Editing a minibinder for an AIG2-like domain protein

The target is a gamma-glutamylcyclotransferase AIG2-like domain-containing protein from Spirosomataceae.

Target sequence: MTDLLFVYGTLMQQAANPFSEHLRQHSRYIGRGSFPGQLYLVSWYPGAVSDPAAPTNVCGEVFQLLQPDLTLPLLDEYEDTAGDTGEFIRKPVTVSILGQQKRCWVYLYNFSVEKLVHIPTGDFRPYLK

Starting binder: DRGRRLLFRAGRDALREYRISPEEFRELIREIAEVRDDPSRAWELVRSRFPGVRKRSVRRTLYSVAFFVQERGLADEFLAYLEE

Modelled complex:
């Protein structure tokens, strides 16, 4: 069980929507982190796959949730997380941040990526400008 | 600018698929300004305005484009884009 959340898409600080605003208002920003995997362009938003053997990383931001019981249910609805059948699934992932390894909640893409465009840098920030 | 183009296209595709008129969507843009600080209320507004849109990914797209254009002052630009 962790109170850390890693975000890599439309919930990052650069994004401007009420859910990213809620996250910023109800958490403490820890810093930028990454985990081994691949990032894909789903639509106007990305989806990540965790792959500990990957030569590439997914880049993002880590927040410490001040009230996980308030924030996580709200974000689960936004990310269409419905157990293991929604578009995203929330799982703990080991994230490299500030020279340490930390277990963070991550919204991982839960549908096929075979037809999606790969984002080779693993970094969605150019899409948020 | 790539993110805006993707969001605008996704928004247009959603409006066309669900036959939401530009006038109906302008009302959402106006209303979302009043609830922008409360994501639960903003989410409920989209649901109540377009009850036929049951997929959360589409609802998220409509919500996000409305919020984006309201925040950035781009409502007229987006609505003109719908008619191209």
């Amino acid at each position: 069980m962790t109170d850390l959340l890693f975000v890599y898409g439309t919930l990052m600080q650069q994004a401007a929507n009420p859910f990213s605003e809620h996250l910023r208002q109800h958490s403490r920003y820890i810093g930028r982190g990454s985990f081994p995997g691949q990032l894909y362009l789903v639509s106007w938003y990305p989806g990540a796959v965790s792959d500990p053997a990957a030569p590439t990383n997914v880049c993002g931001e880590v927040f410490q949730l001040l009230q996980p019981d308030l924030t996580l249910p709200l974000l689960d609805e936004y990310e269409d997380t419905a157990g293991d059948t929604g578009e995203f699934i929330r799982k703990p992932v080991t994230v490299s941040i500030l020279g340490q390894q930390k277990r963070c909640w991550v919204y991982l893409y839960n549908f096929s990526v075979e037809k999606l465009v790969h984002i080779p840098t693993g970094d969605f920030r150019p899409y948020l400008k | 600018d790539r993110g805006r183009r993707l969001l605008f296209r996704a928004g247009r595709d959603a409006l066309r698929e669900y036959r939401i008129s530009p006038e109906e969507f302008r009302e959402l843009i106006r209303e979302i300004a009043e609830v922008r600080d409360d994501p639960s209320r903003a989410w409920e507004l989209v649901r109540s305005r377009f009850p036929g849109v049951r997929k959360r990914s589409v609802r998220r797209t409509l919500y996000s484009v409305a919020f984006f254009v309201q925040e950035r002052g781009l409502a007229d630009e987006f609505l003109a884009y719908l008619e191209e």

All structures and outcomes here are computed predictions, not laboratory measurements.

Q: The binder's Arg56 touches target Asp80. Its Arg60 lies against target Trp44, Tyr45 and Tyr78, hydrogen-bonds to Tyr45 and the Tyr78 backbone, and forms salt bridges with Glu79 and Glu87. Is R56K/R60E predicted to bind worse than the starting design?

A: Yes, far worse. No reliable bound arrangement emerges. A negative charge facing the target's glutamates is a likely cause, though the edits are not separated here.

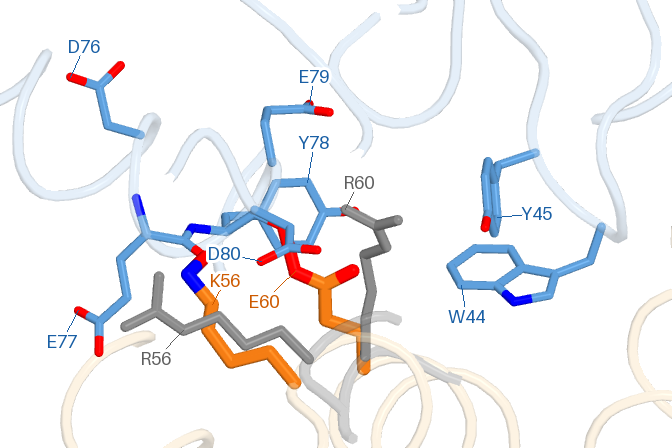
R56K/R60E near target Trp44, Tyr45, Tyr78, Glu79 and Asp80, with old side chains gray, new ones orange and target residues blue. Only one of the repeated predictions is pictured each time, with dashes for its possible hydrogen bonds; some don't hold up in repeat predictions, and the text doesn't count them.

Q: The binder's Thr61 hydrogen-bonds to target Trp44. Is binding predicted to be better with T61W?

A: No, much worse. The binder has no dependable placement, perhaps because a bulky indole cannot fit where the small hydroxyl meets Trp44.

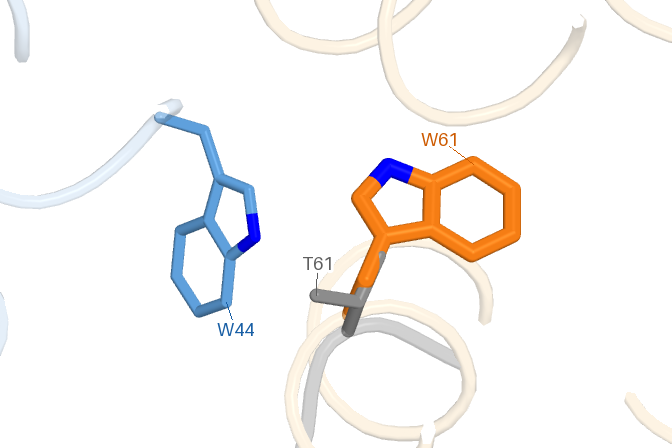
T61W beside target Trp44.

Q: The binder's Phe67 rests against target Asn17 and Pro18. Is the F67H variant expected to bind more tightly than the running best?

A: No, about as tightly. Histidine keeps these contacts, suggesting that either flat ring serves. The starting design remains the running best.

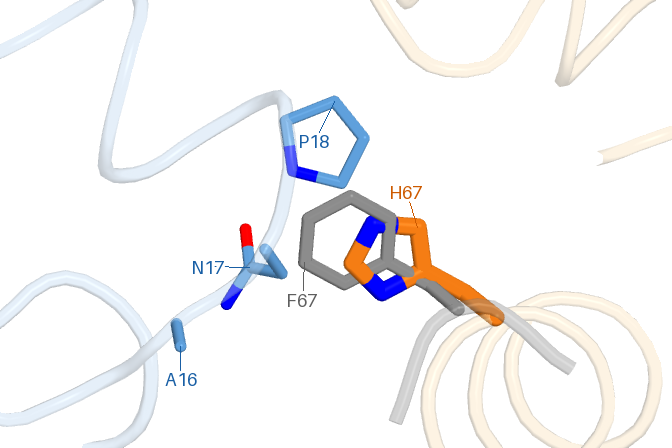
F67H with target Ala16, Asn17 and Pro18.

Q: In the binder's first helix, Gly3 grazes target Tyr127, while Leu6 contacts Leu41, Trp44 and Tyr127. Is G3Y/L6M likely to hurt the interaction?

A: No, it is predicted to help, and it becomes the running best. Tyr3 reaches target Trp44 and Leu128, while Met6 keeps Trp44 and Tyr127 but loses Leu41. The ring may fill space that glycine leaves empty, but this design cannot apportion the credit.

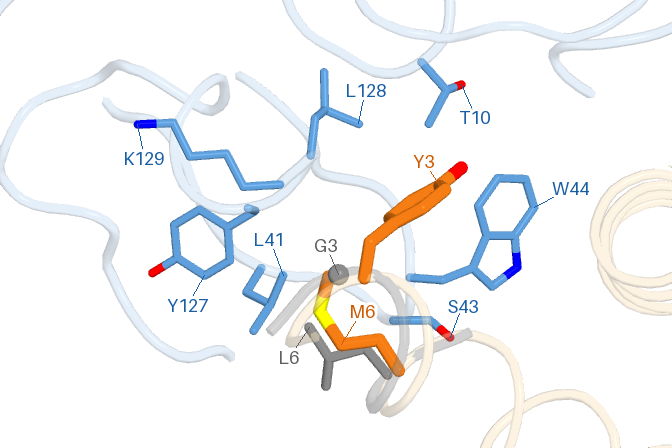
G3Y/L6M near target Leu41, Trp44, Tyr127 and Leu128.

Q: The binder's Arg2 contacts target Tyr127 and shares a backbone hydrogen bond with Lys129. What would you anticipate from R2L?

A: Essentially no change in predicted binding. Leucine still meets Tyr127, though the backbone bond disappears, so neither that bond nor the charge seems essential.

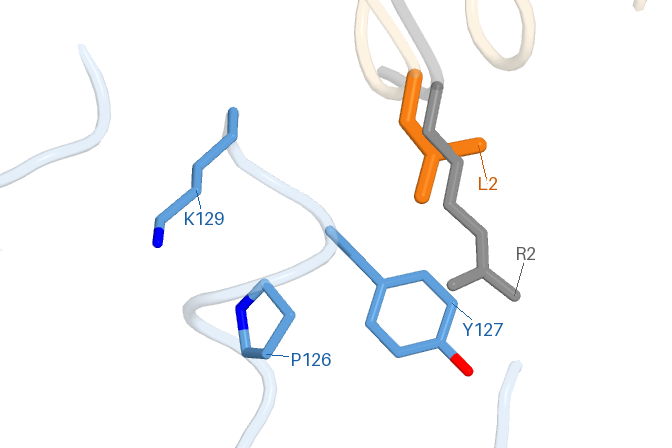
R2L beside target Tyr127 and Lys129.

Q: The binder's Arg60 still bonds to target Tyr45, Tyr78, Glu79 and Glu87. Is R60I predicted to bind worse than the running best?

A: Yes, worse. Isoleucine touches only Tyr78. A short hydrocarbon side chain offers no hydrogen bonds or salt bridges, which probably explains the loss.

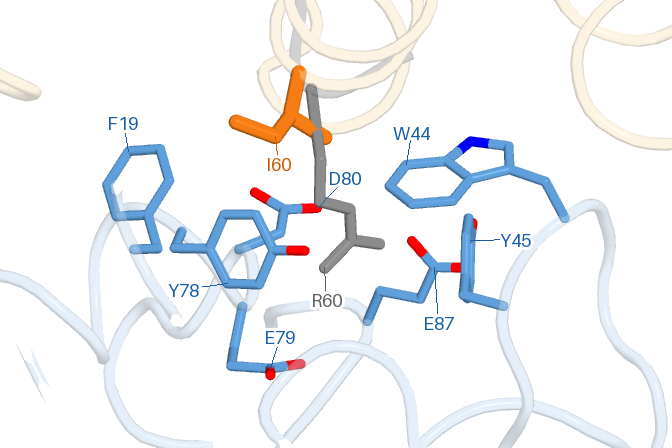
R60I among target Trp44, Tyr45, Tyr78, Glu79 and Glu87.

Q: The binder's Tyr3 sits against target Trp44 and Leu128. Does Y3L give better modelled binding?

A: No, worse. Leucine merely brushes these residues, Tyr127 and Lys129. The site appears to need the reach and flat face of a ring, beyond simple hydrophobicity.

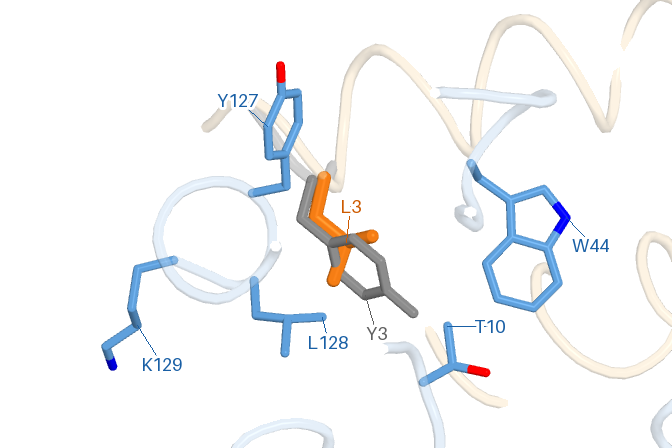
Y3L near target Trp44, Tyr127, Leu128 and Lys129.

Q: The binder's Arg60 pairs with target Glu79 and Glu87. With R60E alone, is binding expected to be tighter than for the running best?

A: No, far weaker. Glutamate touches target Trp44 and Tyr78 but loses the hydrogen bonds and salt bridges. Repulsion from the acidic patch would explain why it fares worse than isoleucine.

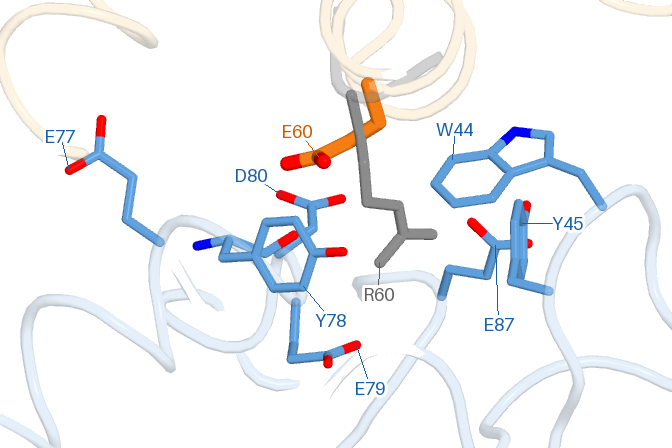
R60E facing target Trp44, Tyr78, Glu79 and Glu87.

Q: The binder's Arg47 forms a salt bridge with target Glu77, as Arg60 does with Glu79 and Glu87. Is R47N/R60N likely to hurt the interaction?

A: Yes, a loss is predicted. Asn47 makes no lasting contact, and Asn60 holds only target Tyr78, including the bond to its backbone. The missing salt bridges probably matter, though each edit's share is unknown.

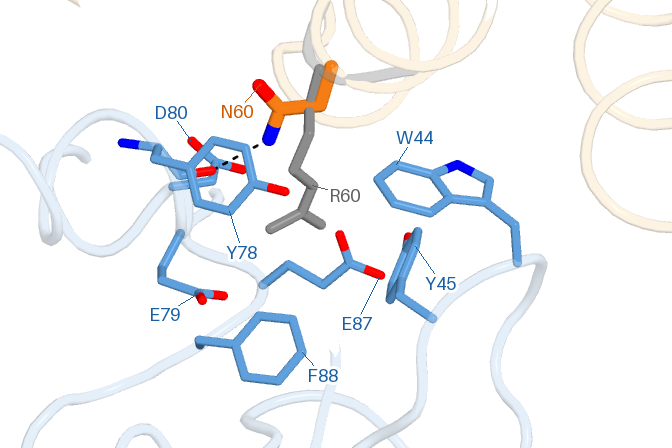
R60N near target Tyr78, Glu79 and Glu87.

Q: The binder's Ser64 touches target Trp44. What outcome would you anticipate for S64N?

A: A predicted improvement, which is carried forward. Asparagine keeps Trp44 and adds a hydrogen bond to target Tyr78, plausibly because the amide reaches farther. The gain comes although the binder's Arg60 loses its packing with Tyr45 and its salt bridge with Glu79.

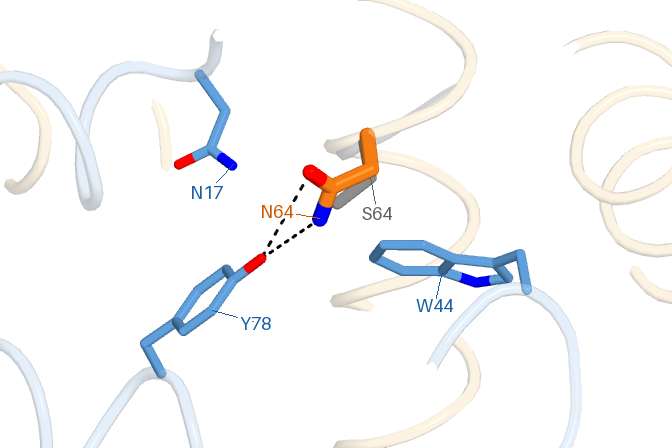
S64N with target Asn17, Trp44 and Tyr78.

Q: The binder's Asn64 now touches target Trp44 and bonds to Tyr78. Is N64L predicted to bind worse than the running best?

A: Yes, far worse. Leucine contacts target Asn17, Trp44 and Tyr78 but cannot hydrogen-bond. Despite its aromatic neighbors, this spot seems to want a polar group.

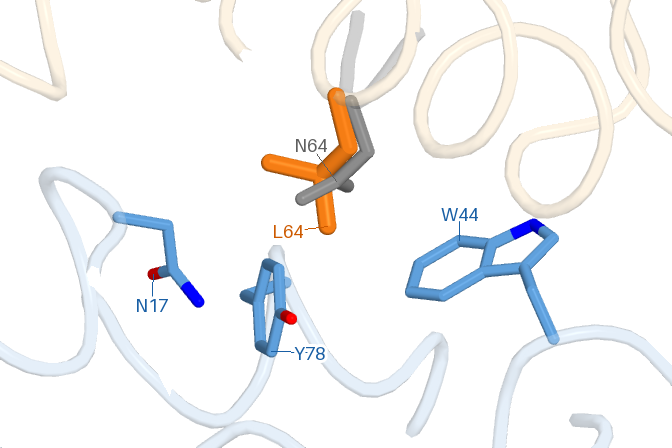
N64L with target Asn17, Trp44 and Tyr78.

Q: In the running best, the binder's Phe67 touches target Ala16, Asn17 and Pro18. Is binding predicted to be better with F67H in this setting?

A: No, about the same. Histidine keeps Asn17 and Pro18, and losing Ala16 appears to cost little.

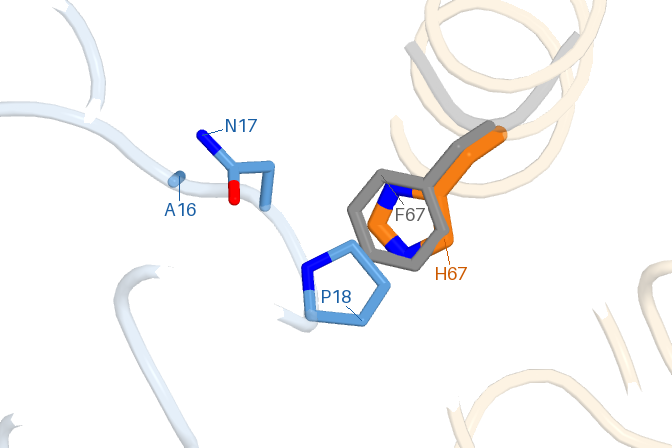
F67H beside target Ala16, Asn17 and Pro18.

Q: The binder's Leu7 leans on target Trp44. Is the L7F variant expected to bind more tightly than the running best?

A: No, much less tightly. Phenylalanine still meets Trp44, but the binder's Arg2 and Tyr3 lose backbone bonds to target Lys129. Meanwhile its Arg60 regains the Tyr45 packing and Glu79 bridge, and its Tyr63 reaches Tyr78. The larger ring may displace the first helix, though these mixed changes do not fully explain the drop.

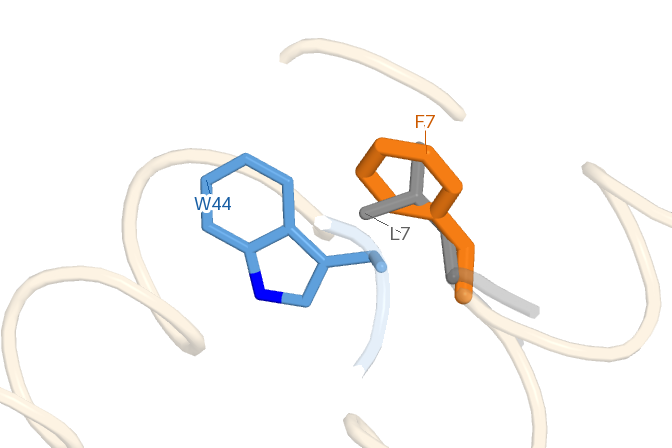
L7F against target Trp44.

Q: The binder's loop residue Arg36 skims target Pro18, and its Arg60 bonds to Tyr45, Tyr78 and Glu87. Is R36L/R60L likely to hurt the interaction?

A: Yes, predicted binding weakens. Leu36 still skims Pro18, while Leu60 touches target Trp44 and Tyr78 without polar bonds. Position 60 is the likelier cause, given the isoleucine result.

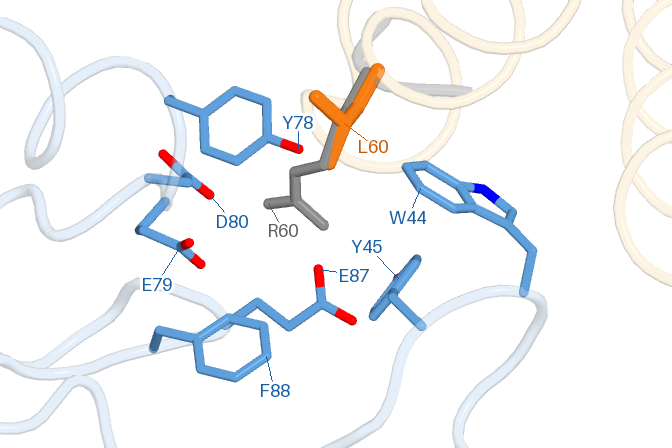
R60L among target Trp44, Tyr45, Tyr78 and Glu87.

Q: The binder's Asn64 contacts target Trp44 and hydrogen-bonds to Tyr78. What would you anticipate from N64D?

A: A large predicted decline. Aspartate keeps both partners and the bond, so that bond alone is not enough. The binder's Arg60 shifts toward target Thr10, Tyr45 and Glu79, losing its bonds to Glu87 and the Tyr78 backbone, and the binder's Tyr3 loses its bond to Lys129. A partly buried negative charge may be costly and may disturb the nearby arginine.

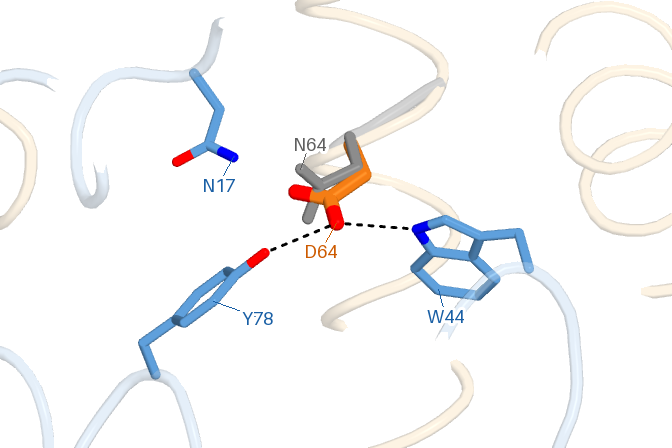
N64D near target Asn17, Trp44 and Tyr78.

Q: The binder's Asp1 lightly touches target Lys129. Is D1R predicted to bind worse than the running best?

A: No, about the same. Arginine's contact is equally faint, so charge at this tip of the chain seems unimportant.

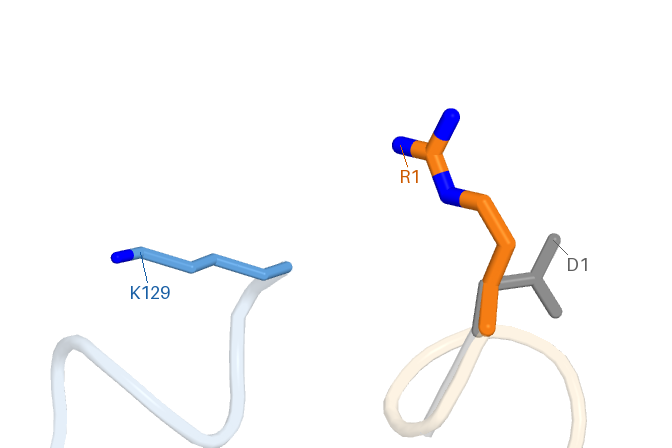
D1R beside target Lys129.

Q: In the third helix, the binder's Trp43 contacts target Phe19 and hydrogen-bonds to Glu77. Is binding predicted to be better with W43F?

A: Yes, better, and this becomes the running best. Phenylalanine gives up the hydrogen bond but touches target Phe19, Glu77 and now Tyr78. The binder's Arg60 recovers its Tyr45 packing and Glu79 bridge. The smaller ring may simply seat more snugly.

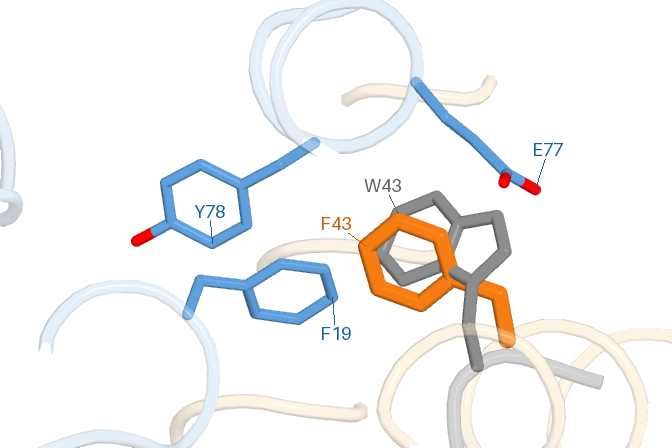
W43F with target Phe19, Glu77 and Tyr78.

Q: The binder's Arg60 again bridges to target Glu79 and Glu87 and bonds to Tyr45 and Tyr78. Is the R60Q variant expected to bind more tightly than the running best?

A: No, less tightly. Glutamine holds only Tyr78, including its backbone, and the binder's Phe43 slips off target Phe19 and Tyr78. A neutral amide apparently cannot replace arginine's charge and reach.

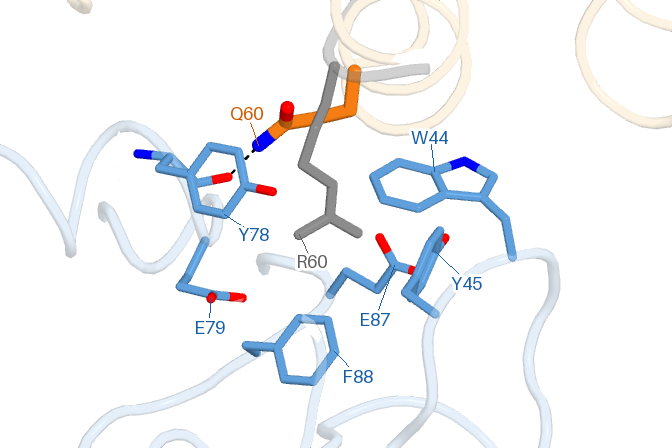
R60Q near target Tyr45, Tyr78, Glu79 and Glu87.

Q: The binder's Arg36 now forms a salt bridge with target Glu21. Is R36K likely to hurt the interaction?

A: No, predicted binding stays about the same. Lysine loses the bridge and only grazes target Pro18, suggesting that this pairing adds little. The edit is not kept.

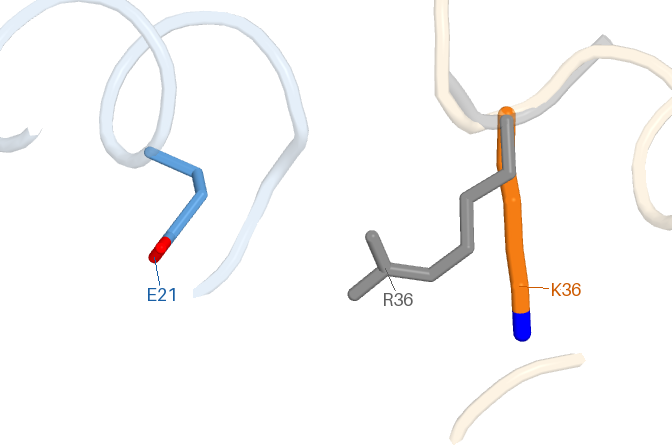
R36K near target Glu21.

The best design overall carries G3Y/L6M/W43F/S64N. It is predicted to bind far better than the starting design, with a confidently modelled interface.

Final binder: DRYRRMLFRAGRDALREYRISPEEFRELIREIAEVRDDPSRAFELVRSRFPGVRKRSVRRTLYNVAFFVQERGLADEFLAYLEE

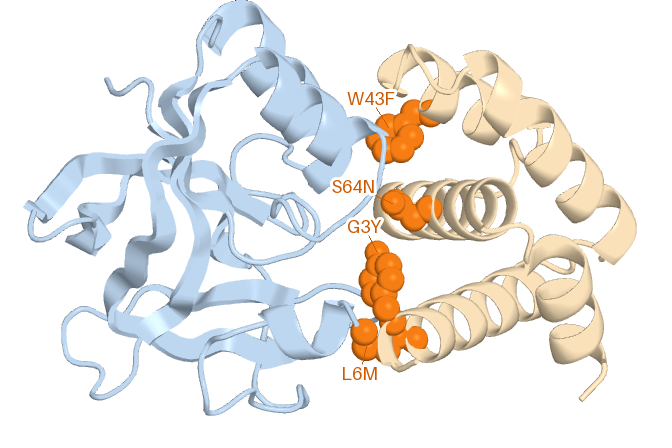
The final complex, with the target pale blue, the binder pale orange and the side chains that differ from the start as orange spheres.

The predictions favor a binder that closely surrounds target Trp44 and answers the neighboring acidic patch. Arginine at binder position 60 does both, lying against Trp44, bonding to Tyr45 and Tyr78, and pairing with Glu79 and Glu87. Every replacement tried there lowers predicted binding, glutamate most of all.

Around target Trp44, the binder's favored side chains are an aromatic tyrosine at 3, accompanied by methionine at 6, leucine at 7 and a small polar threonine at 61. Position 64 does best with neutral, polar asparagine, although its bond to Tyr78 is absent from the final model. Against target Phe19 and Tyr78, phenylalanine at binder position 43 is preferred to tryptophan. Binder positions 1, 2, 36 and 67 tolerate the changes tried.

The predictions argue against negative charge at binder positions 60 and 64, against leucine at 3 or 64, and against bulky rings at 7 or 61.